Mutating a minibinder against an MPN domain-containing protein

The target is an MPN domain-containing protein from Gammaproteobacteria.

Target sequence: MCHRLRAAAAAEPTREVCGLIGARDGVAVAHYPITNVAPDASRRYHMDPAAQIGAFRAMRLRGETLAAIYHSHPNGPPRPSPRDLREWAYPAALCLIIGLADGRARLQAWRWTPAGFIAHRLPVLRRA

Starting binder sequence: RERRLRELADRIFERARRRGVSPSLTEASRDYFELVMANPQSPKFKQSIEGLAAFLAHQLPDDEEFQALLRQLAEAA

Modelled complex:
């Protein structure tokens, strides 16, 4: 799973990519890339609503739950920006960020709390 | 605002069920609605609700009551 996310971000190094991660029995098993429809996708992301609904439907049909939401920072570290903090709407899901600023795709996981994001150990992910 | 949006959503999803929109699609749409409602202060909030309304509008295109509820949902956001 982590390899897939790093590869997806690296394939689009000038745009923020985003998507959803489905889990079954506490294990990440599915990767749902979602089109970024933000007007300025180099600096923002907005997941296409119809595609998100489609992913939720697929998760329900497959017995999955939403485990994580990911996006990339083409020119930034794998850390939440002030914008990420203001816009986070998913307190039960992990926030996965892939940073490309170092010329490498670096993935970090974050858990939201009322006090802000804290670093989270990556769960055991299904290998691609 | 939140109470009105939830009241409208409940009416929308109930009508979708009664009119035969598939349960899996209706449930997924509610999952998306709840995800968006988790942060109503997001700059993305209004666009997200409008996107949900636009998606659902395709499910019962000739049902005027359903279309009116969807317009009200988008306006309330």

All structures and binding effects described here come from computer prediction, not laboratory measurement.

1. Does L35M/S42N make the starting design a better binder? Prediction: yes, it does. Met35 keeps leucine's contacts with the target's Phe56 and Tyr90 and also reaches Gln52. Asn42 hydrogen-bonds to the backbone of the target's Glu87, which serine only grazed. Either mutation could be responsible. This design becomes the parent, the best so far and the base for further mutations.

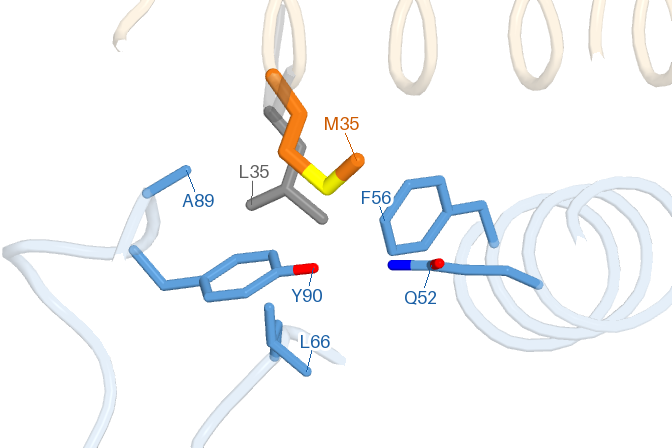
L35M near the target's Gln52, Phe56 and Tyr90, with the old side chain gray, the new one orange and target residues blue. In every panel, a dashed line is a polar contact in that particular model; the text counts only contacts that most of the models share.

2. Does L25D/Y32Q retain less affinity than the parent? Prediction: yes, far less. No reliable bound arrangement emerges. In the parent, Leu25 lies against the target's Arg57, and Tyr32 covers its Pro49, Gln52, Ile53 and Phe56. Smaller polar replacements probably suit this largely greasy surface poorly.

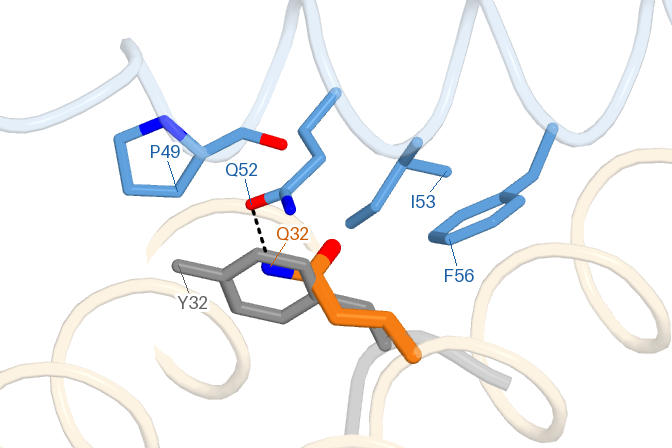
Y32Q beside the target's Pro49, Gln52, Ile53 and Phe56.

3. What happens to binding with L25F/S29N? Prediction: it gets much weaker. The model cannot place the binder with confidence. Both side chains grow, so they may crowd the target's Arg57, where Leu25 rested, and Ile53, which Ser29 just brushed.

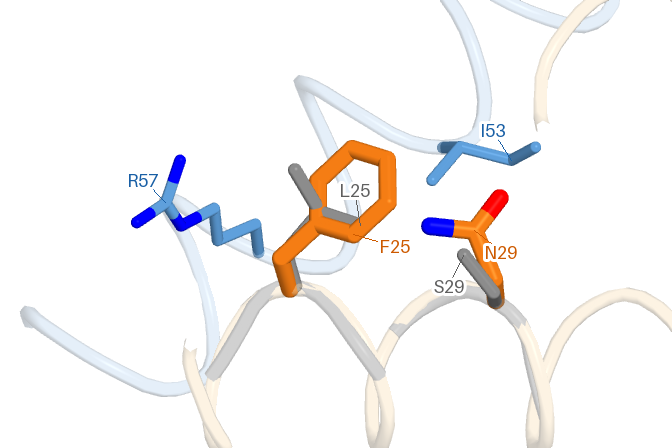
L25F/S29N overlaid on the parent's pose, near the target's Ile53 and Arg57.

4. Does E27S/L52V match, exceed or fall short of the parent's binding? Prediction: it falls far short. Ser27 still touches the target's Arg60 but lacks the charge for glutamate's salt bridge. Position 52, in the binder's third helix, hardly meets the target either way, while Met35 loses the target's Gln52. The missing charge is a plausible cause.

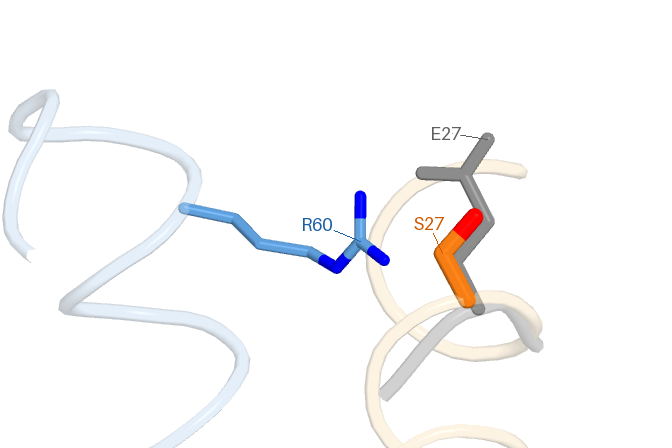
E27S beside the target's Arg60.

5. Does N42S/Q47N make a better binder? Prediction: yes, and it becomes the parent. Restoring Ser42 gives up the hydrogen bond to the target's Glu87 backbone, and Asn47 draws back from the target's His46, which glutamine lay against. These contacts do not explain the gain, but Asn42 is evidently dispensable.

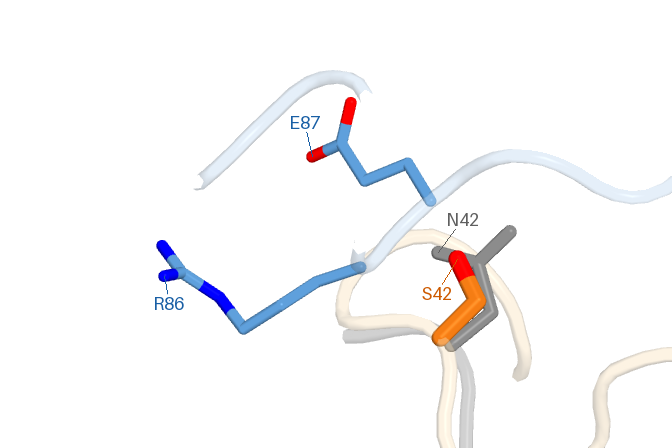
N42S near the target's Arg86 and Glu87.

6. Does A28M/F55W hold less affinity than the parent? Prediction: yes, far less. The complex has no dependable geometry. Ala28 sat against the target's Phe56 and Arg57, and Phe55 against its Ala50 and Ile53. Larger side chains may prop these surfaces apart.

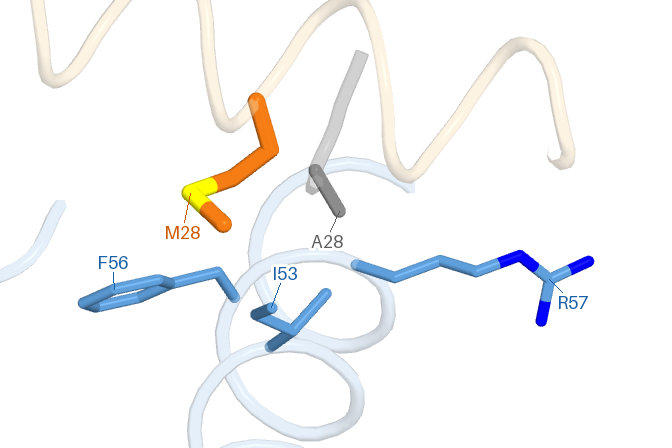
A28M among the target's Ile53, Phe56 and Arg57.

7. How does binding respond to A28Q/K44R? Prediction: it weakens sharply. Again the binder's placement is uncertain. Lys44 paired with the target's Glu87, touched His46 and hydrogen-bonded to the Tyr45 backbone. Arginine preserves the charge, so suspicion falls on enlarging Ala28, although neither mutation is tested alone.

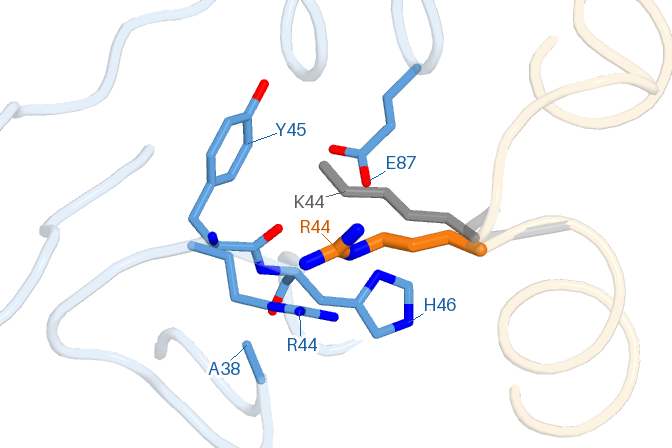
K44R overlaid on the parent's pose, near the target's Tyr45, His46 and Glu87.

8. Does D31L/S48T equal, beat or trail the parent? Prediction: it trails badly. Asp31 lay against the target's Phe56 and formed a salt bridge with Arg60, whereas Leu31 makes no lasting contact. Thr48, like serine, only skims the target's His46, and Pro43 slips off its Arg86. Losing an acid beside Arg60 seems the likelier cost.

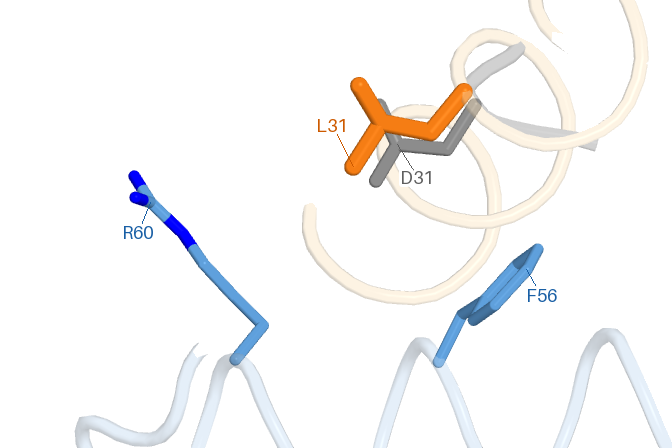
D31L near the target's Phe56 and Arg60.

9. Does S42R/L52W improve the binder? Prediction: no, it is far worse. No trustworthy complex appears. Ser42 merely brushed the target's Arg86 and Glu87, as Leu52 did its Pro49 and Ile53. Light contact need not mean spare room: arginine might repel Arg86, and tryptophan might disturb the binder's own helices.

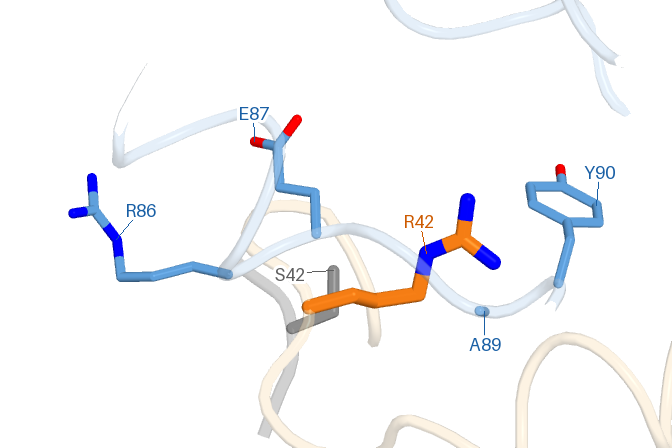
S42R overlaid on the parent's pose, near the target's Arg86 and Glu87.

10. Does L25G/N39W keep less affinity than the parent? Prediction: yes, much less. Gly25 nearly lets go of the target's Arg57, and Ser22 loses its hydrogen bond there. Asn39 bonded to the target's backbone at Arg86 and Trp88; Trp39 keeps only the latter bond, though it lies against Trp88 and Ala89. Both ends of the interface appear to loosen.

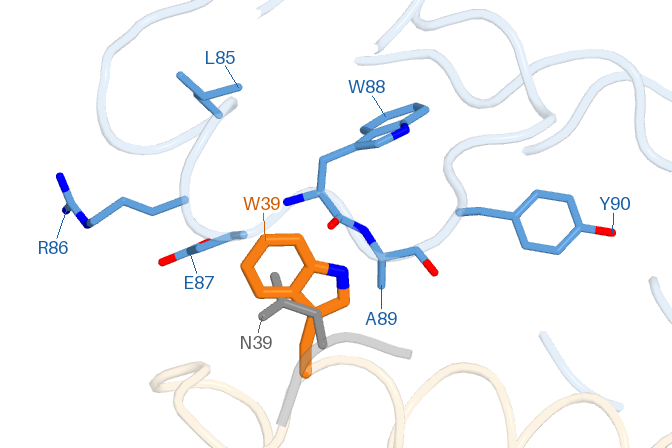
N39W along the target's Arg86, Trp88 and Ala89.

11. What becomes of binding with S22W/N39H? Prediction: it gets far weaker. The model finds no convincing fit. Ser22 hydrogen-bonded to the target's Arg57, and Asn39 to its loop backbone. Rings probably struggle to reproduce the bonding geometry of these small polar loop residues.

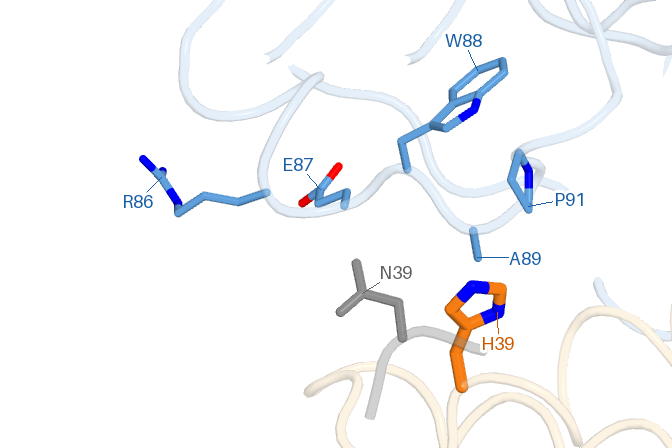
N39H overlaid on the parent's pose, near the target's Arg86, Trp88 and Ala89.

12. Does G51S/L52I match, exceed or fall short of the parent? Prediction: it falls far short. Ser51 presses on the target's Pro49, which glycine only grazed, while Ile52 has no stable target contact. Met35 loses the target's Gln52, and Pro43 its Arg86. Added bulk at 51 or altered shape at 52 may shift the binder's helices.

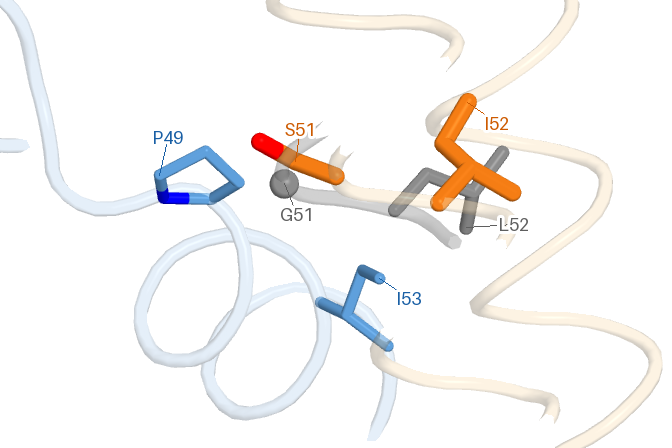
G51S/L52I near the target's Pro49 and Ile53.

13. Does K44S/S48K make a better binder? Prediction: yes, and it becomes the parent. Lys48, where serine scarcely reached the target, takes over Lys44's contact with the target's His46 and its salt bridge to Glu87. The bond to the target's Tyr45 backbone goes, but Ser44 and Ser42 now both hydrogen-bond to Glu87. Moving the lysine from loop to helix seems to surround this acid with better partners.

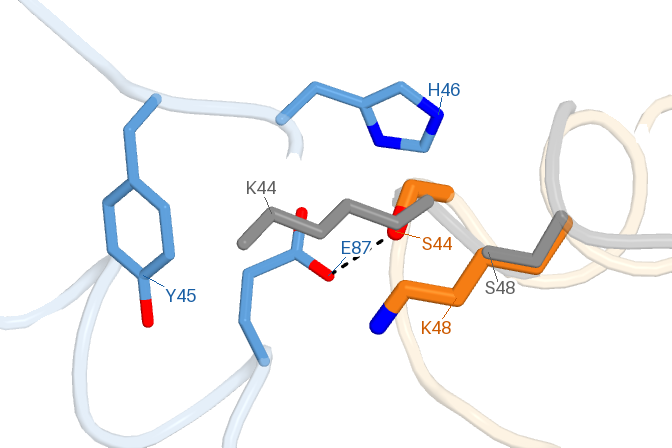
K44S/S48K near the target's Tyr45, His46 and Glu87.

14. Does Y32H/G51A retain less affinity than the parent? Prediction: yes, far less. His32 keeps the target's Gln52, Ile53 and Phe56 but misses Pro49, which Ala51 now presses against. Despite new contacts elsewhere, Leu25 leaves the target's Arg57 and Pro43 its Glu87. The smaller, more polar ring may cover this patch poorly, or alanine may crowd it.

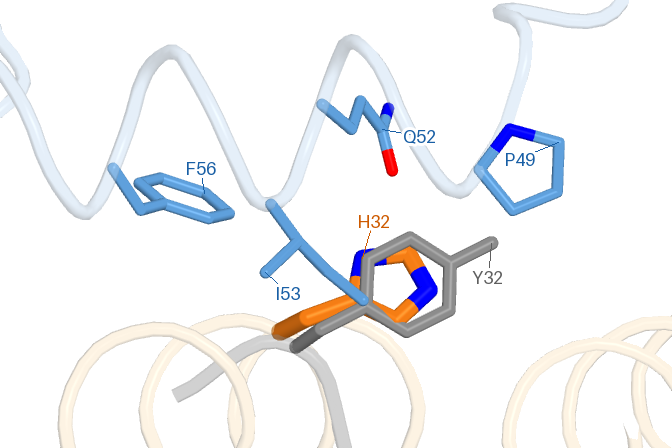
Y32H beside the target's Pro49, Gln52, Ile53 and Phe56.

15. What happens to binding with Y32F/P43E? Prediction: it gets weaker. Phe32 keeps all of tyrosine's partners. Glu43, replacing a proline that rested on the target's Arg86 and Glu87, forms salt bridges with the target's Arg44 and Arg83 but brings negative charge close to Glu87. Ser44 and Lys48 both lose their bonds to that acid, which may outweigh the gains.

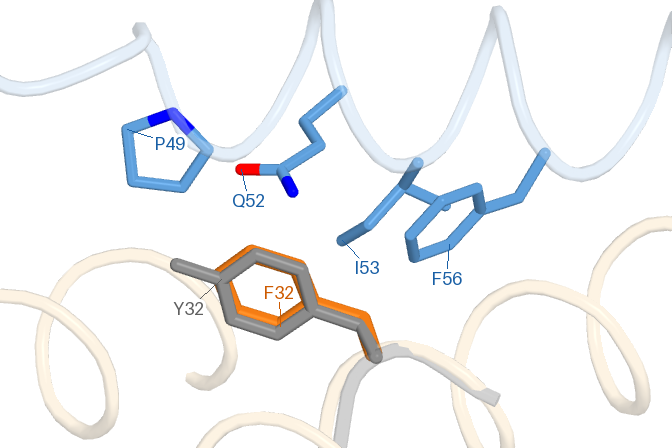
Y32F beside the target's Pro49, Gln52, Ile53 and Phe56.

16. Does E27D/Y32H equal, beat or trail the parent? Prediction: it trails by a wide margin. Asp27 keeps the charge but loses the salt bridge to the target's Arg60, suggesting that reach matters too. His32 gains a hydrogen bond to the target's Gln52 but again misses Pro49, and Leu25 comes away from the target's Arg57.

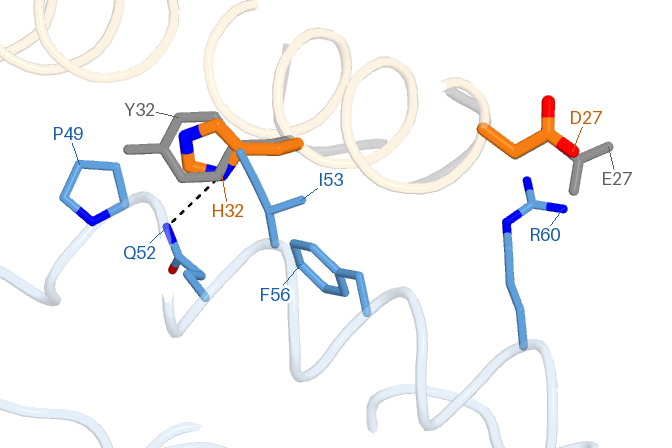
E27D/Y32H near the target's Pro49, Gln52, Ile53, Phe56 and Arg60.

17. Does E27K/Y32R improve the binder? Prediction: no, it is far worse. The binder adopts a different pose. Lys27, now sharing the charge of the target's Arg60, finds no steady partner. Arg32 abandons tyrosine's patch, bonding to the target's backbone at Leu85, Arg86 and Trp88 and resting on Trp112. Both positive charges probably suit the original site poorly.

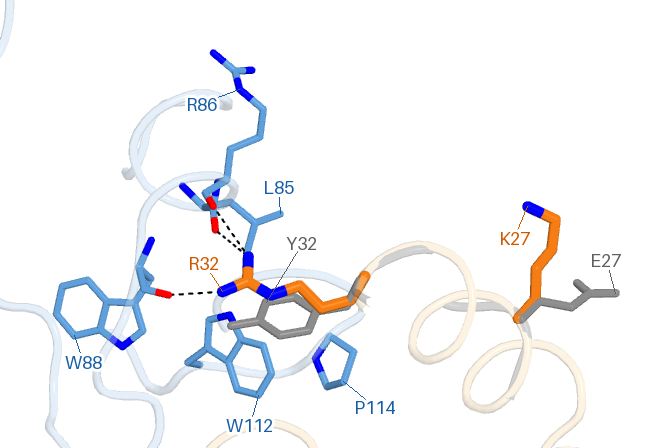
E27K/Y32R with the parent overlaid on the new pose, near the target's Leu85, Arg86, Trp88 and Trp112.

Design 13 is the best overall, carrying L35M/K44S/Q47N/S48K. It is predicted to bind far better than the start, with a confidently modelled interface.

Final binder sequence: RERRLRELADRIFERARRRGVSPSLTEASRDYFEMVMANPQSPSFKNKIEGLAAFLAHQLPDDEEFQALLRQLAEAA

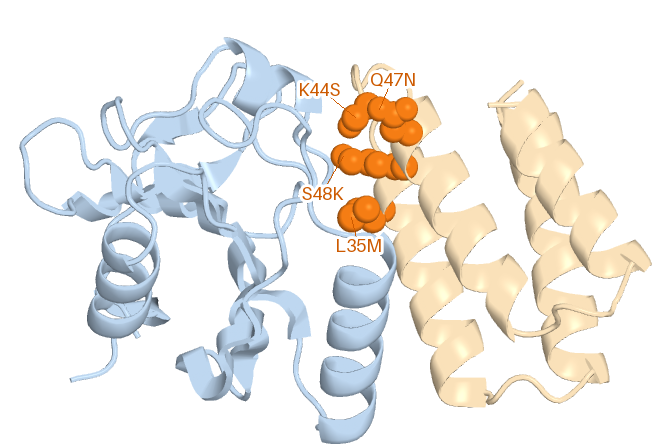
The final complex, with the target pale blue, the binder pale orange and side chains that differ from the start as orange spheres.

What does this target want? Because mutations come in pairs, individual preferences are inferences. Against the target's helix from Pro49 to Leu61, the predictions favor a large aromatic at binder position 32, preferably tyrosine, with hydrophobic Leu25, Met35 and Phe55 and a small Ala28. They favor acidic Glu27 and Asp31 for the target's Arg60, and small hydrogen-bonding Ser22 and Ser24 for its Arg57.

Around the target's Arg86 to Ala89, they favor binder Asn39 bonding to the backbone, Pro43 resting alongside, and Ser42, Ser44 and a positive Lys48 gathered about the target's Glu87. They disfavor bulk at binder positions 22, 28, 39 and 51, replacing Leu25 or Leu52, shortening or removing the acids facing Arg60, smaller polar or charged residues at 32, and an acid at 43.